# Reshaping a minibinder against a nucleoside 2-deoxyribosyltransferase-like protein

The target is a nucleoside 2-deoxyribosyltransferase-like protein from Chitinophagaceae, or possibly one domain of it. The site lies near the C-terminal end of the sequence, where a loop carrying a leucine and a lysine follows an acidic helix, and another helix lies alongside.

Target sequence: MNVFNPPQRVIAHQRKIIFLAGSIEMGAAKEWQQQAIELFDSLIPEEEKNDYLILNPRRPDWDSSWKQAYEDPQFYQQVKWELSSLQKANYVLVYFDPATKSPVSMLELGAFHHKAIVVCPDGFWRKGNIDIFCEEFLIKQVADLENAVKLIVAD

Starting minibinder: ARISLSFRSRRRGDGYVLYYRFRIYDDDTGKLIYRDSGRFRVRDEVDADKVARQIRKAIKAAVDDDDDYDLIDRLIRRLLRFLRRILRRRR

Modelled complex:
């Protein structure tokens, strides 16, 4: 299965396109994106792996000197990549790491909730908001990443 | 597999909140191998149909075997009948 990171150009031909929306907060968030990728690799039948595209916005070459502002061209490119990828995705897998605040992930959940699957463990600082939001907008929450991946693979 | 689906509702404004739980047990060992629970707002029959589809998908994903699909369909029909009944009583 193919895994793309920014700034790689995305040409989406696959039947199942998954955006990994969720906690990135450097140093605070665990490597849940890598865990999800490993679960997809283990749970997708070998003959179906070419049907999958994973869009992972977390990049190891992120430069902390970039301003998180409209005028910073690297930040602008990153956000445009994320928004384009969210629009192309069939599934938006949203993981809320309790060690993080993840404000952008909450914004993305709101914008793309119709295709979202949410993992929000106990201890996330706004779990109450996430739970009520998912209840209201009929968003499936699952207990962990394995359950989220199983749901996508079986769909 | 042995599958249990339980659910209840609570009136919330012009509709209901559905609380559900399902558990899956291995036939041979009796061991709990999967559980899920959650909540959905149910305001009308469109919501009821969407919720039933989501829970059906979640149970099917967890069993990983089509031998249980008739049982799952019976459980989901029971859930959908329940949701439709409470929505009629609100009228």
């Amino acid at each position: 299965m193919n895994v793309f990171n920014p700034p790689q150009r995305v040409i989406a031909h696959q039947r199942k396109i998954i955006f990994l929306a969720g906690s990135i907060e450097m140093g605070a968030a665990k490597e849940w994106q890598q865990q999800a990728i490993e679960l997809f690799d283990s749970l997708i039948p070998e003959e179906e792996k070419n049907d999958y595209l994973i869009l992972n916005p977390r990049r190891p070459d992120w430069d902390s000197s970039w301003k998180q502002a409209y005028e910073d061209p690297q930040f602008y490119q990153q956000v445009k990549w994320e928004l384009s990828s969210l629009q192309k995705a069939n599934y938006v897998l949203v993981y809320f790491d309790p060690a993080t605040k993840s404000p952008v992930s909450m914004l993305e959940l709101g914008a793309f909730h119709h295709k979202a699957i949410v993992v929000c463990p106990d201890g996330f600082w706004r779990k109450g908001n996430i739970d009520i939001f998912c209840e209201e907008f009929l968003i499936k929450q699952v207990a962990d990443l394995e359950n989220a991946v199983k749901l996508i693979v079986a769909d | 597999a042995r599958i249990s689906l339980s659910f209840r509702s609570r009136r919330r404004g012009d509709g209901y909140v559905l609380y559900y739980r399902f558990r899956i047990y291995d036939d041979d060992t009796g061991k709990l191998i999967y559980r899920d629970s959650g909540r959905f707002r149910v305001r009308d029959e469109v919501d009821a149909d969407k919720v039933a589809r989501q829970i059906r998908k979640a149970i099917k994903a967890a069993v990983d075997d089509d031998d249980d699909y008739d049982l799952i369909d019976r459980l989901i029909r029971r859930l959908l009948r329940f949701l439709r009944r409470i929505l009629r009583r609100r009228r």

The binder has 91 residues, and every residue numbered above 100 here belongs to the target. At the start, the binder's third strand lies against E135 and E136, while its first helix runs past L138, L151 and D155.

All structures and binding outcomes here come from prediction, with nothing measured. Each mutant is made from, and compared with, the current lead, meaning the best design so far.

## A61→V

A61, in the binder's first helix, rests against the target's L151. According to the prediction, the A61→V mutant binds worse than the starting design. It has no reliable docked structure, so we can only infer that branched valine fits this helical position less well.

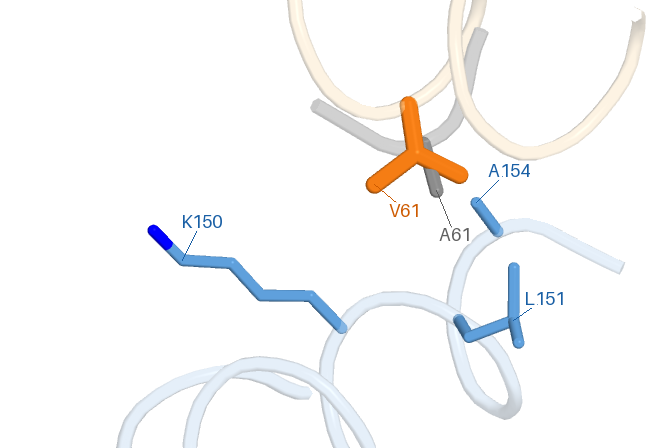
A61→V, with the old side chain in gray, the new one in orange, and target residues K150, L151 and A154 in blue. Only one of the repeated predictions is pictured each time, with dashes for its possible hydrogen bonds; the text goes by what most predictions agree on, which may be fewer bonds.

## F40→Y and K50→E

F40, on the third strand, contacts L138 and K140, while K50, on the first helix, also leans on L138. Given both substitutions, the model expects greatly diminished binding and cannot place the binder with confidence. A new negative charge near an acidic surface may be unwelcome, but the pair does not separate the two effects.

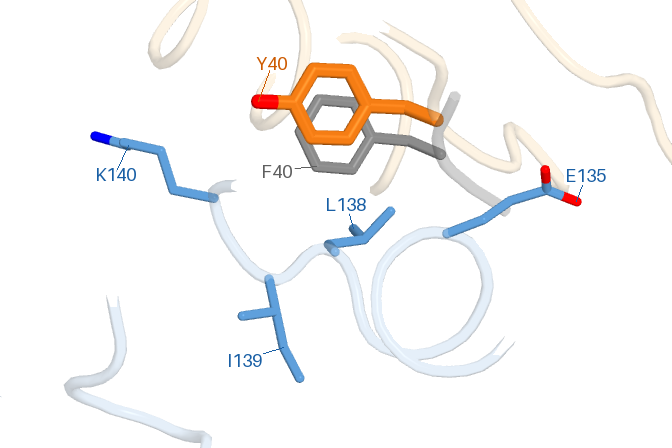
F40→Y beside target residues E135, L138, I139 and K140.

## D47→F and K57→R

Both positions are in the first helix, where D47 touches L138 and K57 forms a salt bridge with D155. With these substitutions, interaction is predicted to be strongly disfavored. No dependable complex emerges to show why, and the starting design remains the current lead.

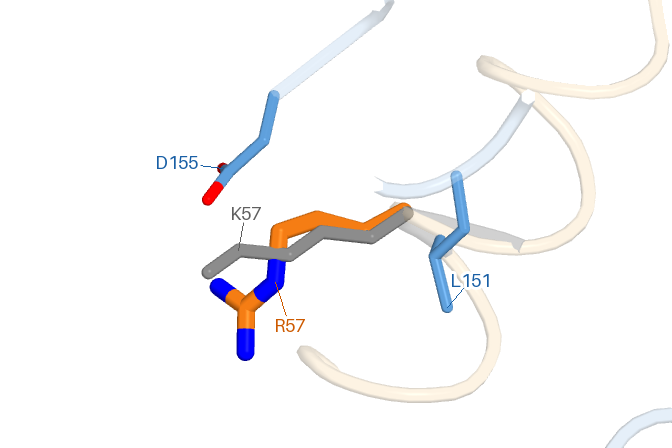
K57→R, laid onto the earlier design's pose, with target residues L151 and D155.

## K57→L

This substitution removes the lysine that pairs with D155. The mutant is predicted to bind better, and it becomes the current lead.

L57 lies against L151, A154 and D155. The likely lesson is that covering this partly hydrophobic patch is worth more than a salt bridge, which often contributes little when water can compete for both charges.

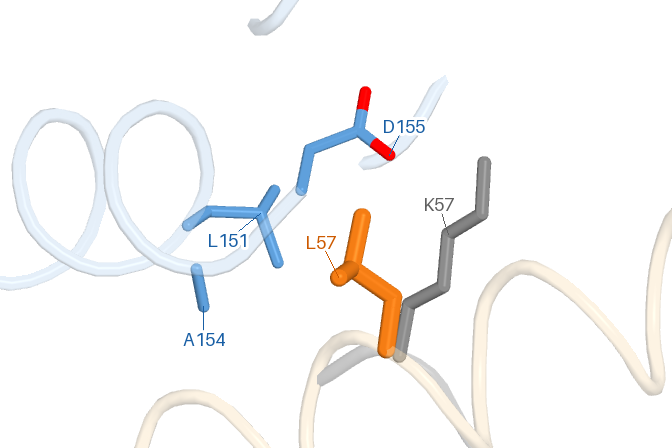
K57→L with target residues L151, A154 and D155.

## F40→Y and Q54→W

In the current lead, F40 contacts L138, and Q54, in the first helix, hydrogen bonds to the backbone of L138 and K140. Given this pair, the model expects improved binding, so both are carried forward.

Y40 still contacts L138. W54 keeps the hydrogen bond to the L138 backbone and spreads across I117, K140 and L151, although the binder's R41 loses its packing against E135. Tryptophan plausibly suits this spot because it combines a hydrogen bond donor with a broad nonpolar face, but neither substitution is tested alone.

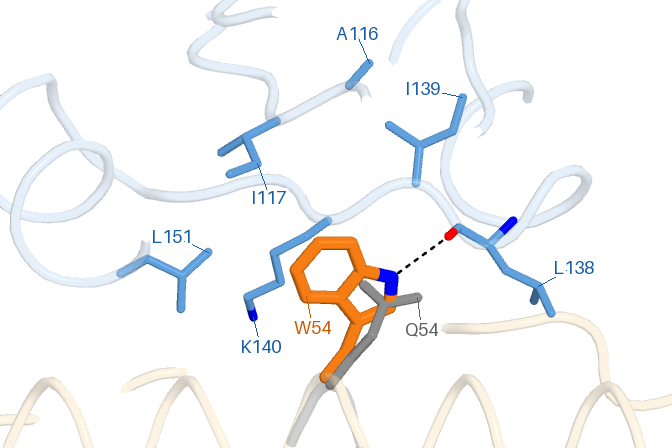
Q54→W among target residues including I117, L138, K140 and L151.

## R39→K and L57→M

R39, on the third strand, lies against E135 and forms a salt bridge with it, while L57 covers L151, A154 and D155. The prediction strongly disfavors binding by this mutant and offers no trustworthy arrangement of the two proteins. Both substitutions preserve general chemistry, which suggests that side-chain shape matters at one or both positions.

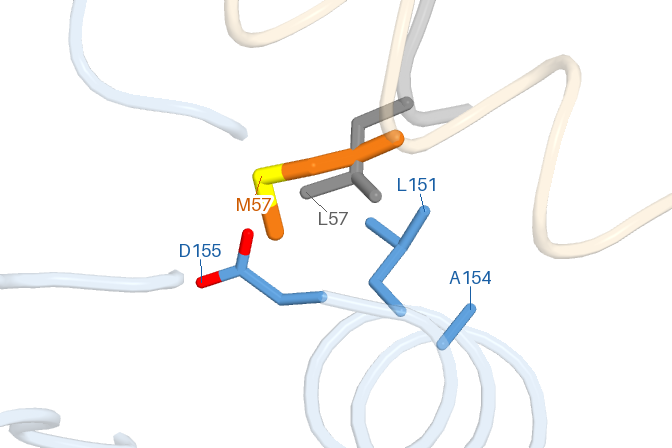
L57→M with target residues L151, A154 and D155.

## R39→M and K60→F

Here the binder gives up the charge that pairs with E135, along with a first-helix lysine that hydrogen bonds to the backbone of A154. Predicted binding is far worse than the current lead's, and the binder's placement is uncertain. Neither replacement can reproduce those polar interactions, which may explain the drop.

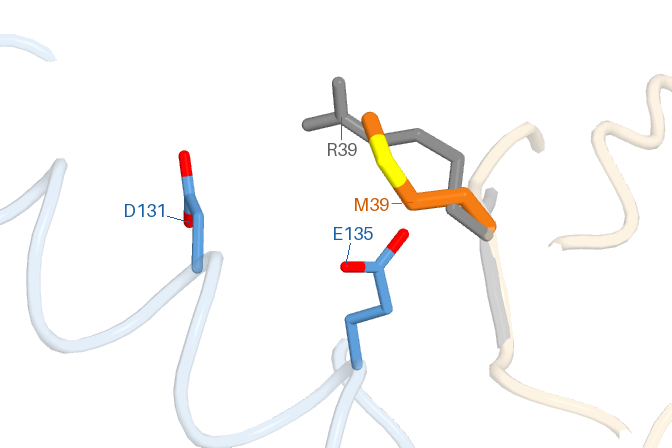
R39→M near target residues D131 and E135.

## R12→W and A61→P

R12, on the first strand, only grazes E135, whereas A61 sits against K150 and L151. With both changed, the model expects much weaker binding and finds no convincing complex. Proline tends to disrupt helices, making it a reasonable suspect, though the bulky tryptophan could also contribute.

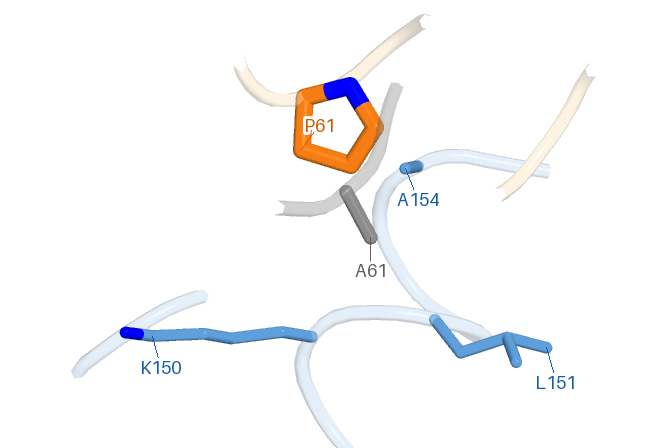
A61→P beside target residues K150, L151 and A154.

## Y69→E

Y69 belongs to the second helix and has no consistent contact with the target. Under Y69→E, the predicted interaction is essentially unaffected, and the substitution is not kept. Glutamate makes no lasting contact either, as expected for a position away from the interface.

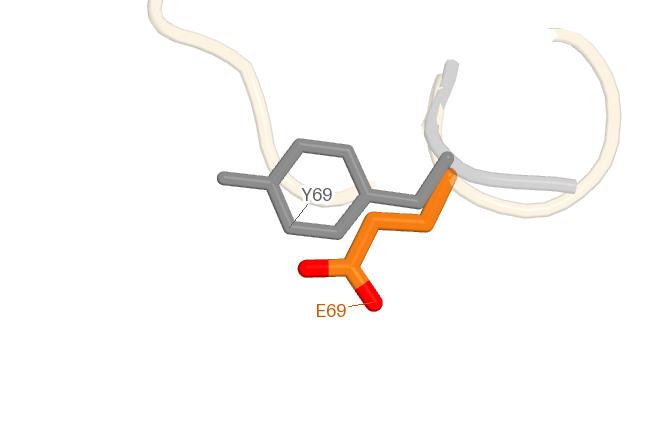
Y69→E, with no target residue close enough to be drawn.

## V17→N

V17, on the second strand, brushes E135. According to the prediction, V17→N binds worse than the current lead.

N17 has no steady partner on the target, and other contacts shift. Y40 gains a hydrogen bond to K140, but Y20 loses its hydrogen bond and D36 its salt bridge to that lysine, while Y34 no longer rests on N147. Asparagine favors strands less than valine does, so it may unsettle the sheet carrying these residues.

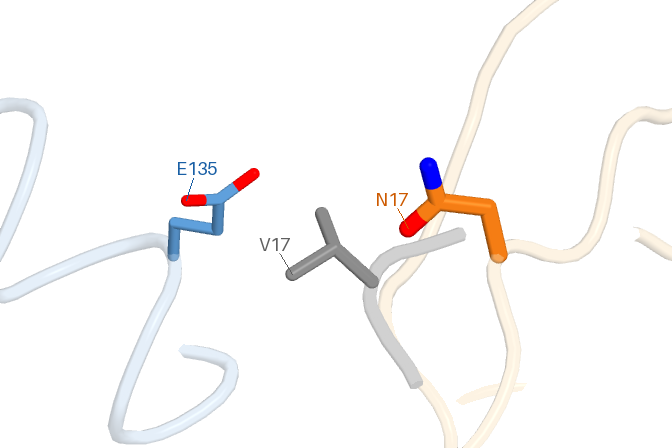
V17→N near target residue E135.

## D44→N and A58→G

D44 sits in a loop without a stable target contact, and A58, in the first helix, just reaches K140 and L151. Given these substitutions, expected binding is about the same, so the current lead stays. N44 remains unengaged and G58 skims L151, suggesting that little of importance has changed.

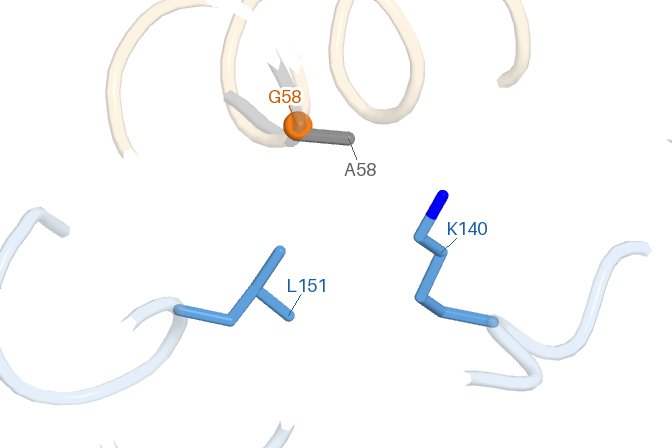
A58→G with target residues K140 and L151.

## R12→K and R43→Q

R12 makes only glancing contact with E135, but the loop residue R43 holds E136 through both a salt bridge and a hydrogen bond to its backbone. Interaction is predicted to be heavily disfavored in this mutant.

K12 gains a salt bridge with E135, while Q43 loses its hold on the target. The new charge pair apparently cannot replace what R43 supplies.

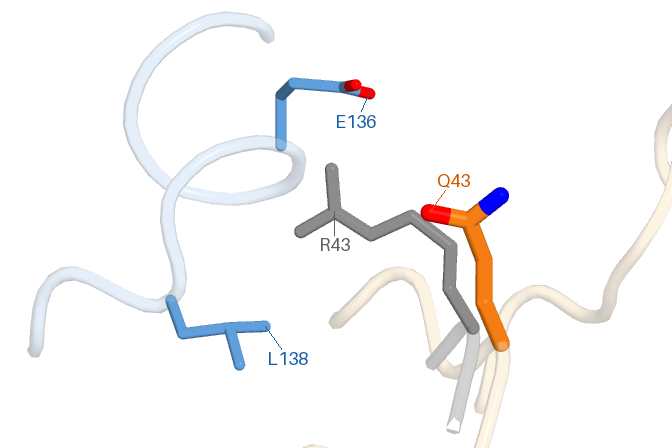
R43→Q with target residues E136 and L138.

## R12→N and R43→Y

The same arginines, one grazing E135 and one gripping E136, now both become neutral. The mutant is computed to bind worse than the current lead.

N12 makes no steady contact and Y43 scarcely reaches E136. Y20 and D36 release K140, and Y34 loses its packing against N147. A new Y40 hydrogen bond to K140 and packing between K60 and A154 seem insufficient to compensate.

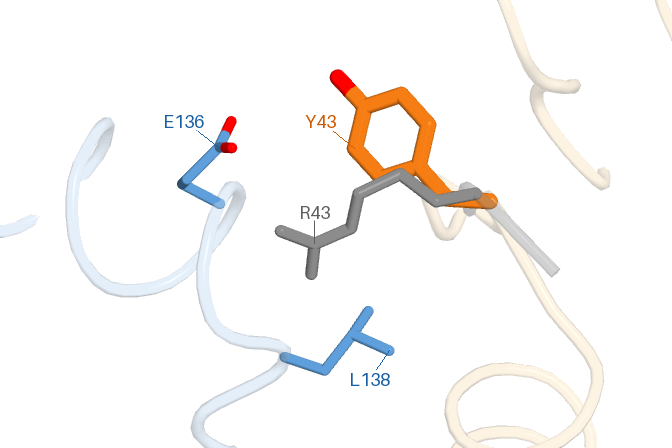
R43→Y near target residues E136 and L138.

## Y40→H

Y40 lays its ring against L138. Given Y40→H alone, the model expects sharply diminished binding, with no reliable structure of the complex. Histidine is smaller and more polar than either tyrosine or the original phenylalanine, so it probably covers the leucine less effectively.

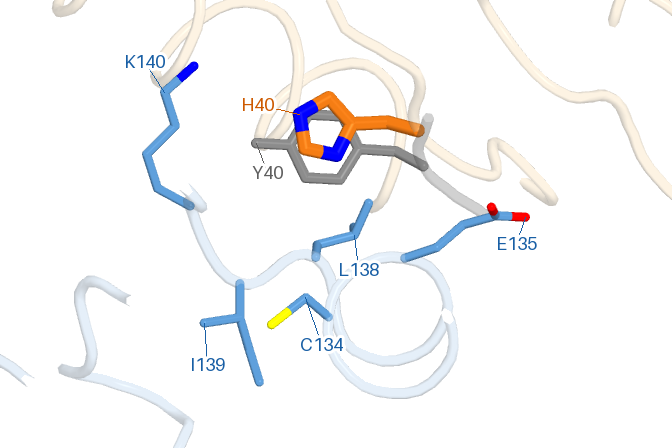
Y40→H among target residues C134, E135, L138, I139 and K140.

## V51→I and A58→F

Two first-helix residues grow: V51, which contacts L138, and A58, which lightly touches K140 and L151. The modelled interaction is strongly disfavored.

F58 presses against K140, V142 and L151, and Y34 gains a hydrogen bond to N147. However, I51 hardly meets L138, Y20 and D36 lose K140, and R43 loses its hydrogen bond to the E136 backbone. The added bulk may wedge the binder out of position.

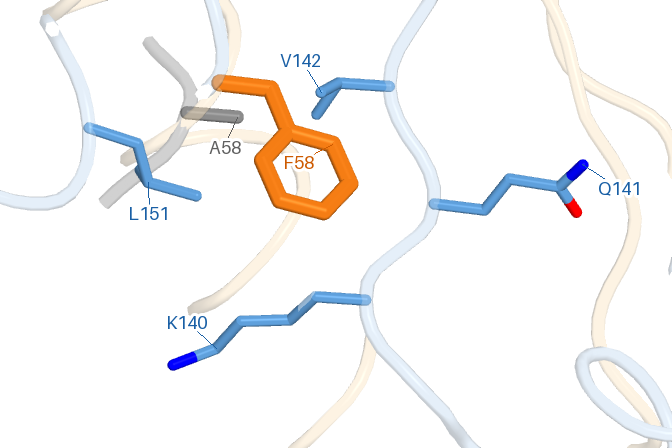
A58→F with target residues K140, Q141, V142 and L151.

## R43→Y

This time the arginine holding E136 is replaced while R12 stays. The prediction has this mutant binding worse than the current lead.

Y43 only brushes E136, and the contacts around K140, N147 and A154 shift just as they do when R12→N is also present. R43→Y is therefore enough to cause a predicted loss, probably because tyrosine cannot supply the charge that pairs with E136.

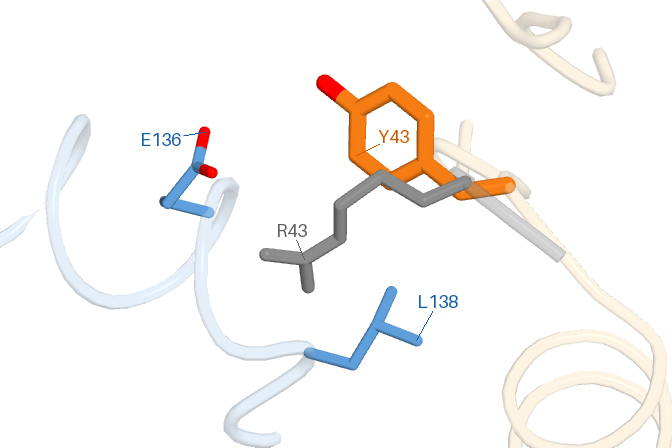
R43→Y beside target residues E136 and L138.

## V51→A and A58→G

V51, against L138, and A58, at the edge of K140 and L151, now both shrink. Given this pair, the model expects improved binding, and the mutant becomes the current lead.

A51 touches L138 only lightly, as G58 does L151, so added contacts do not explain the gain. Smaller residues on either side of W54 may let the helix settle more comfortably. A58→G made no clear difference alongside D44→N, but V51→A is not tested alone, so the credit stays with the pair.

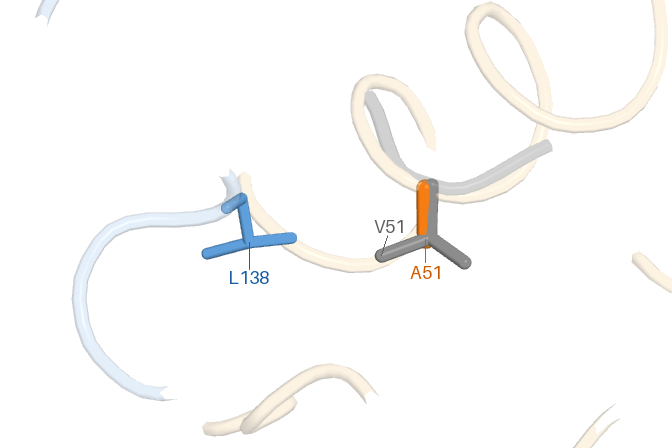
V51→A beside target residue L138.

## Y34→N

Y34, on the third strand, rests against N147. Under Y34→N, predicted interaction is largely unaffected, and the substitution is not carried forward. N34 just grazes N147, while V17 now lies against E135. Either the ring contributes little or that new contact offsets its loss.

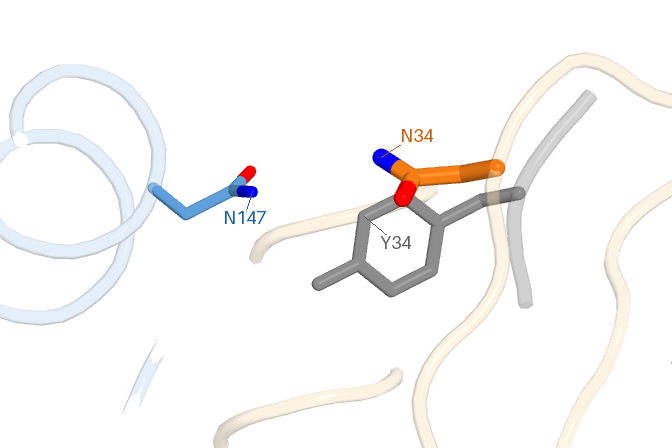
Y34→N beside target residue N147.

## The final design

The best design carries F40→Y, V51→A, Q54→W, K57→L and A58→G. It is predicted to bind far better than the starting design, with a confidently modelled interface.

Final sequence: ARISLSFRSRRRGDGYVLYYRFRIYDDDTGKLIYRDSGRYRVRDEVDADKAARWIRLGIKAAVDDDDDYDLIDRLIRRLLRFLRRILRRRR

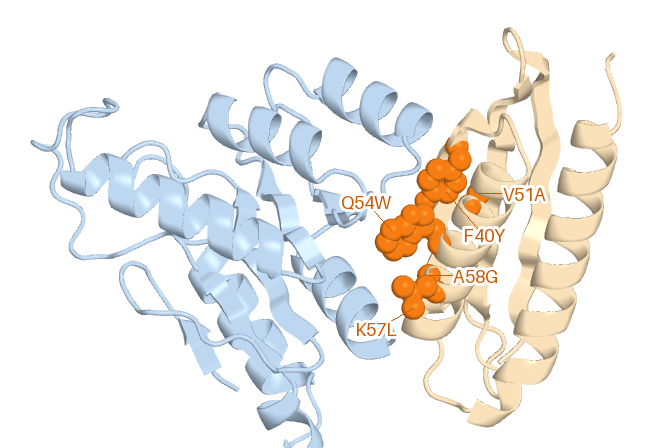
The whole final complex, with the target in pale blue, the binder in pale orange, and side chains that differ from the start as orange spheres.

## What this target wants from a binder

The predictions favor a hydrophobic center over the target's L138 and L151. That means a large aromatic ring at binder position 40, leucine at 57 and, in the best design, a tryptophan at 54 that spans both target leucines and hydrogen bonds to the loop backbone. Small neighbors are favored around them: alanine at 51 together with glycine at 58, and alanine at 61.

At the edges, the predictions favor matched polar partners. Arginine at 43, holding E136, has the clearest support. R39 and R41 also line the acidic helix, with R41 making a backbone-to-backbone hydrogen bond to E135 and a salt bridge to E136. Y20 and D36 secure K140, and K60 reaches the backbone of A154.

The predictions argue against replacing R43, or placing histidine at 40, asparagine at 17 or valine at 61. Paired substitutions also warn, less specifically, against enlarging 51 and 58, altering R39 or putting proline in the first helix. Across these mutants, a new contact is a poor predicted trade when it costs the existing links to E136 or K140.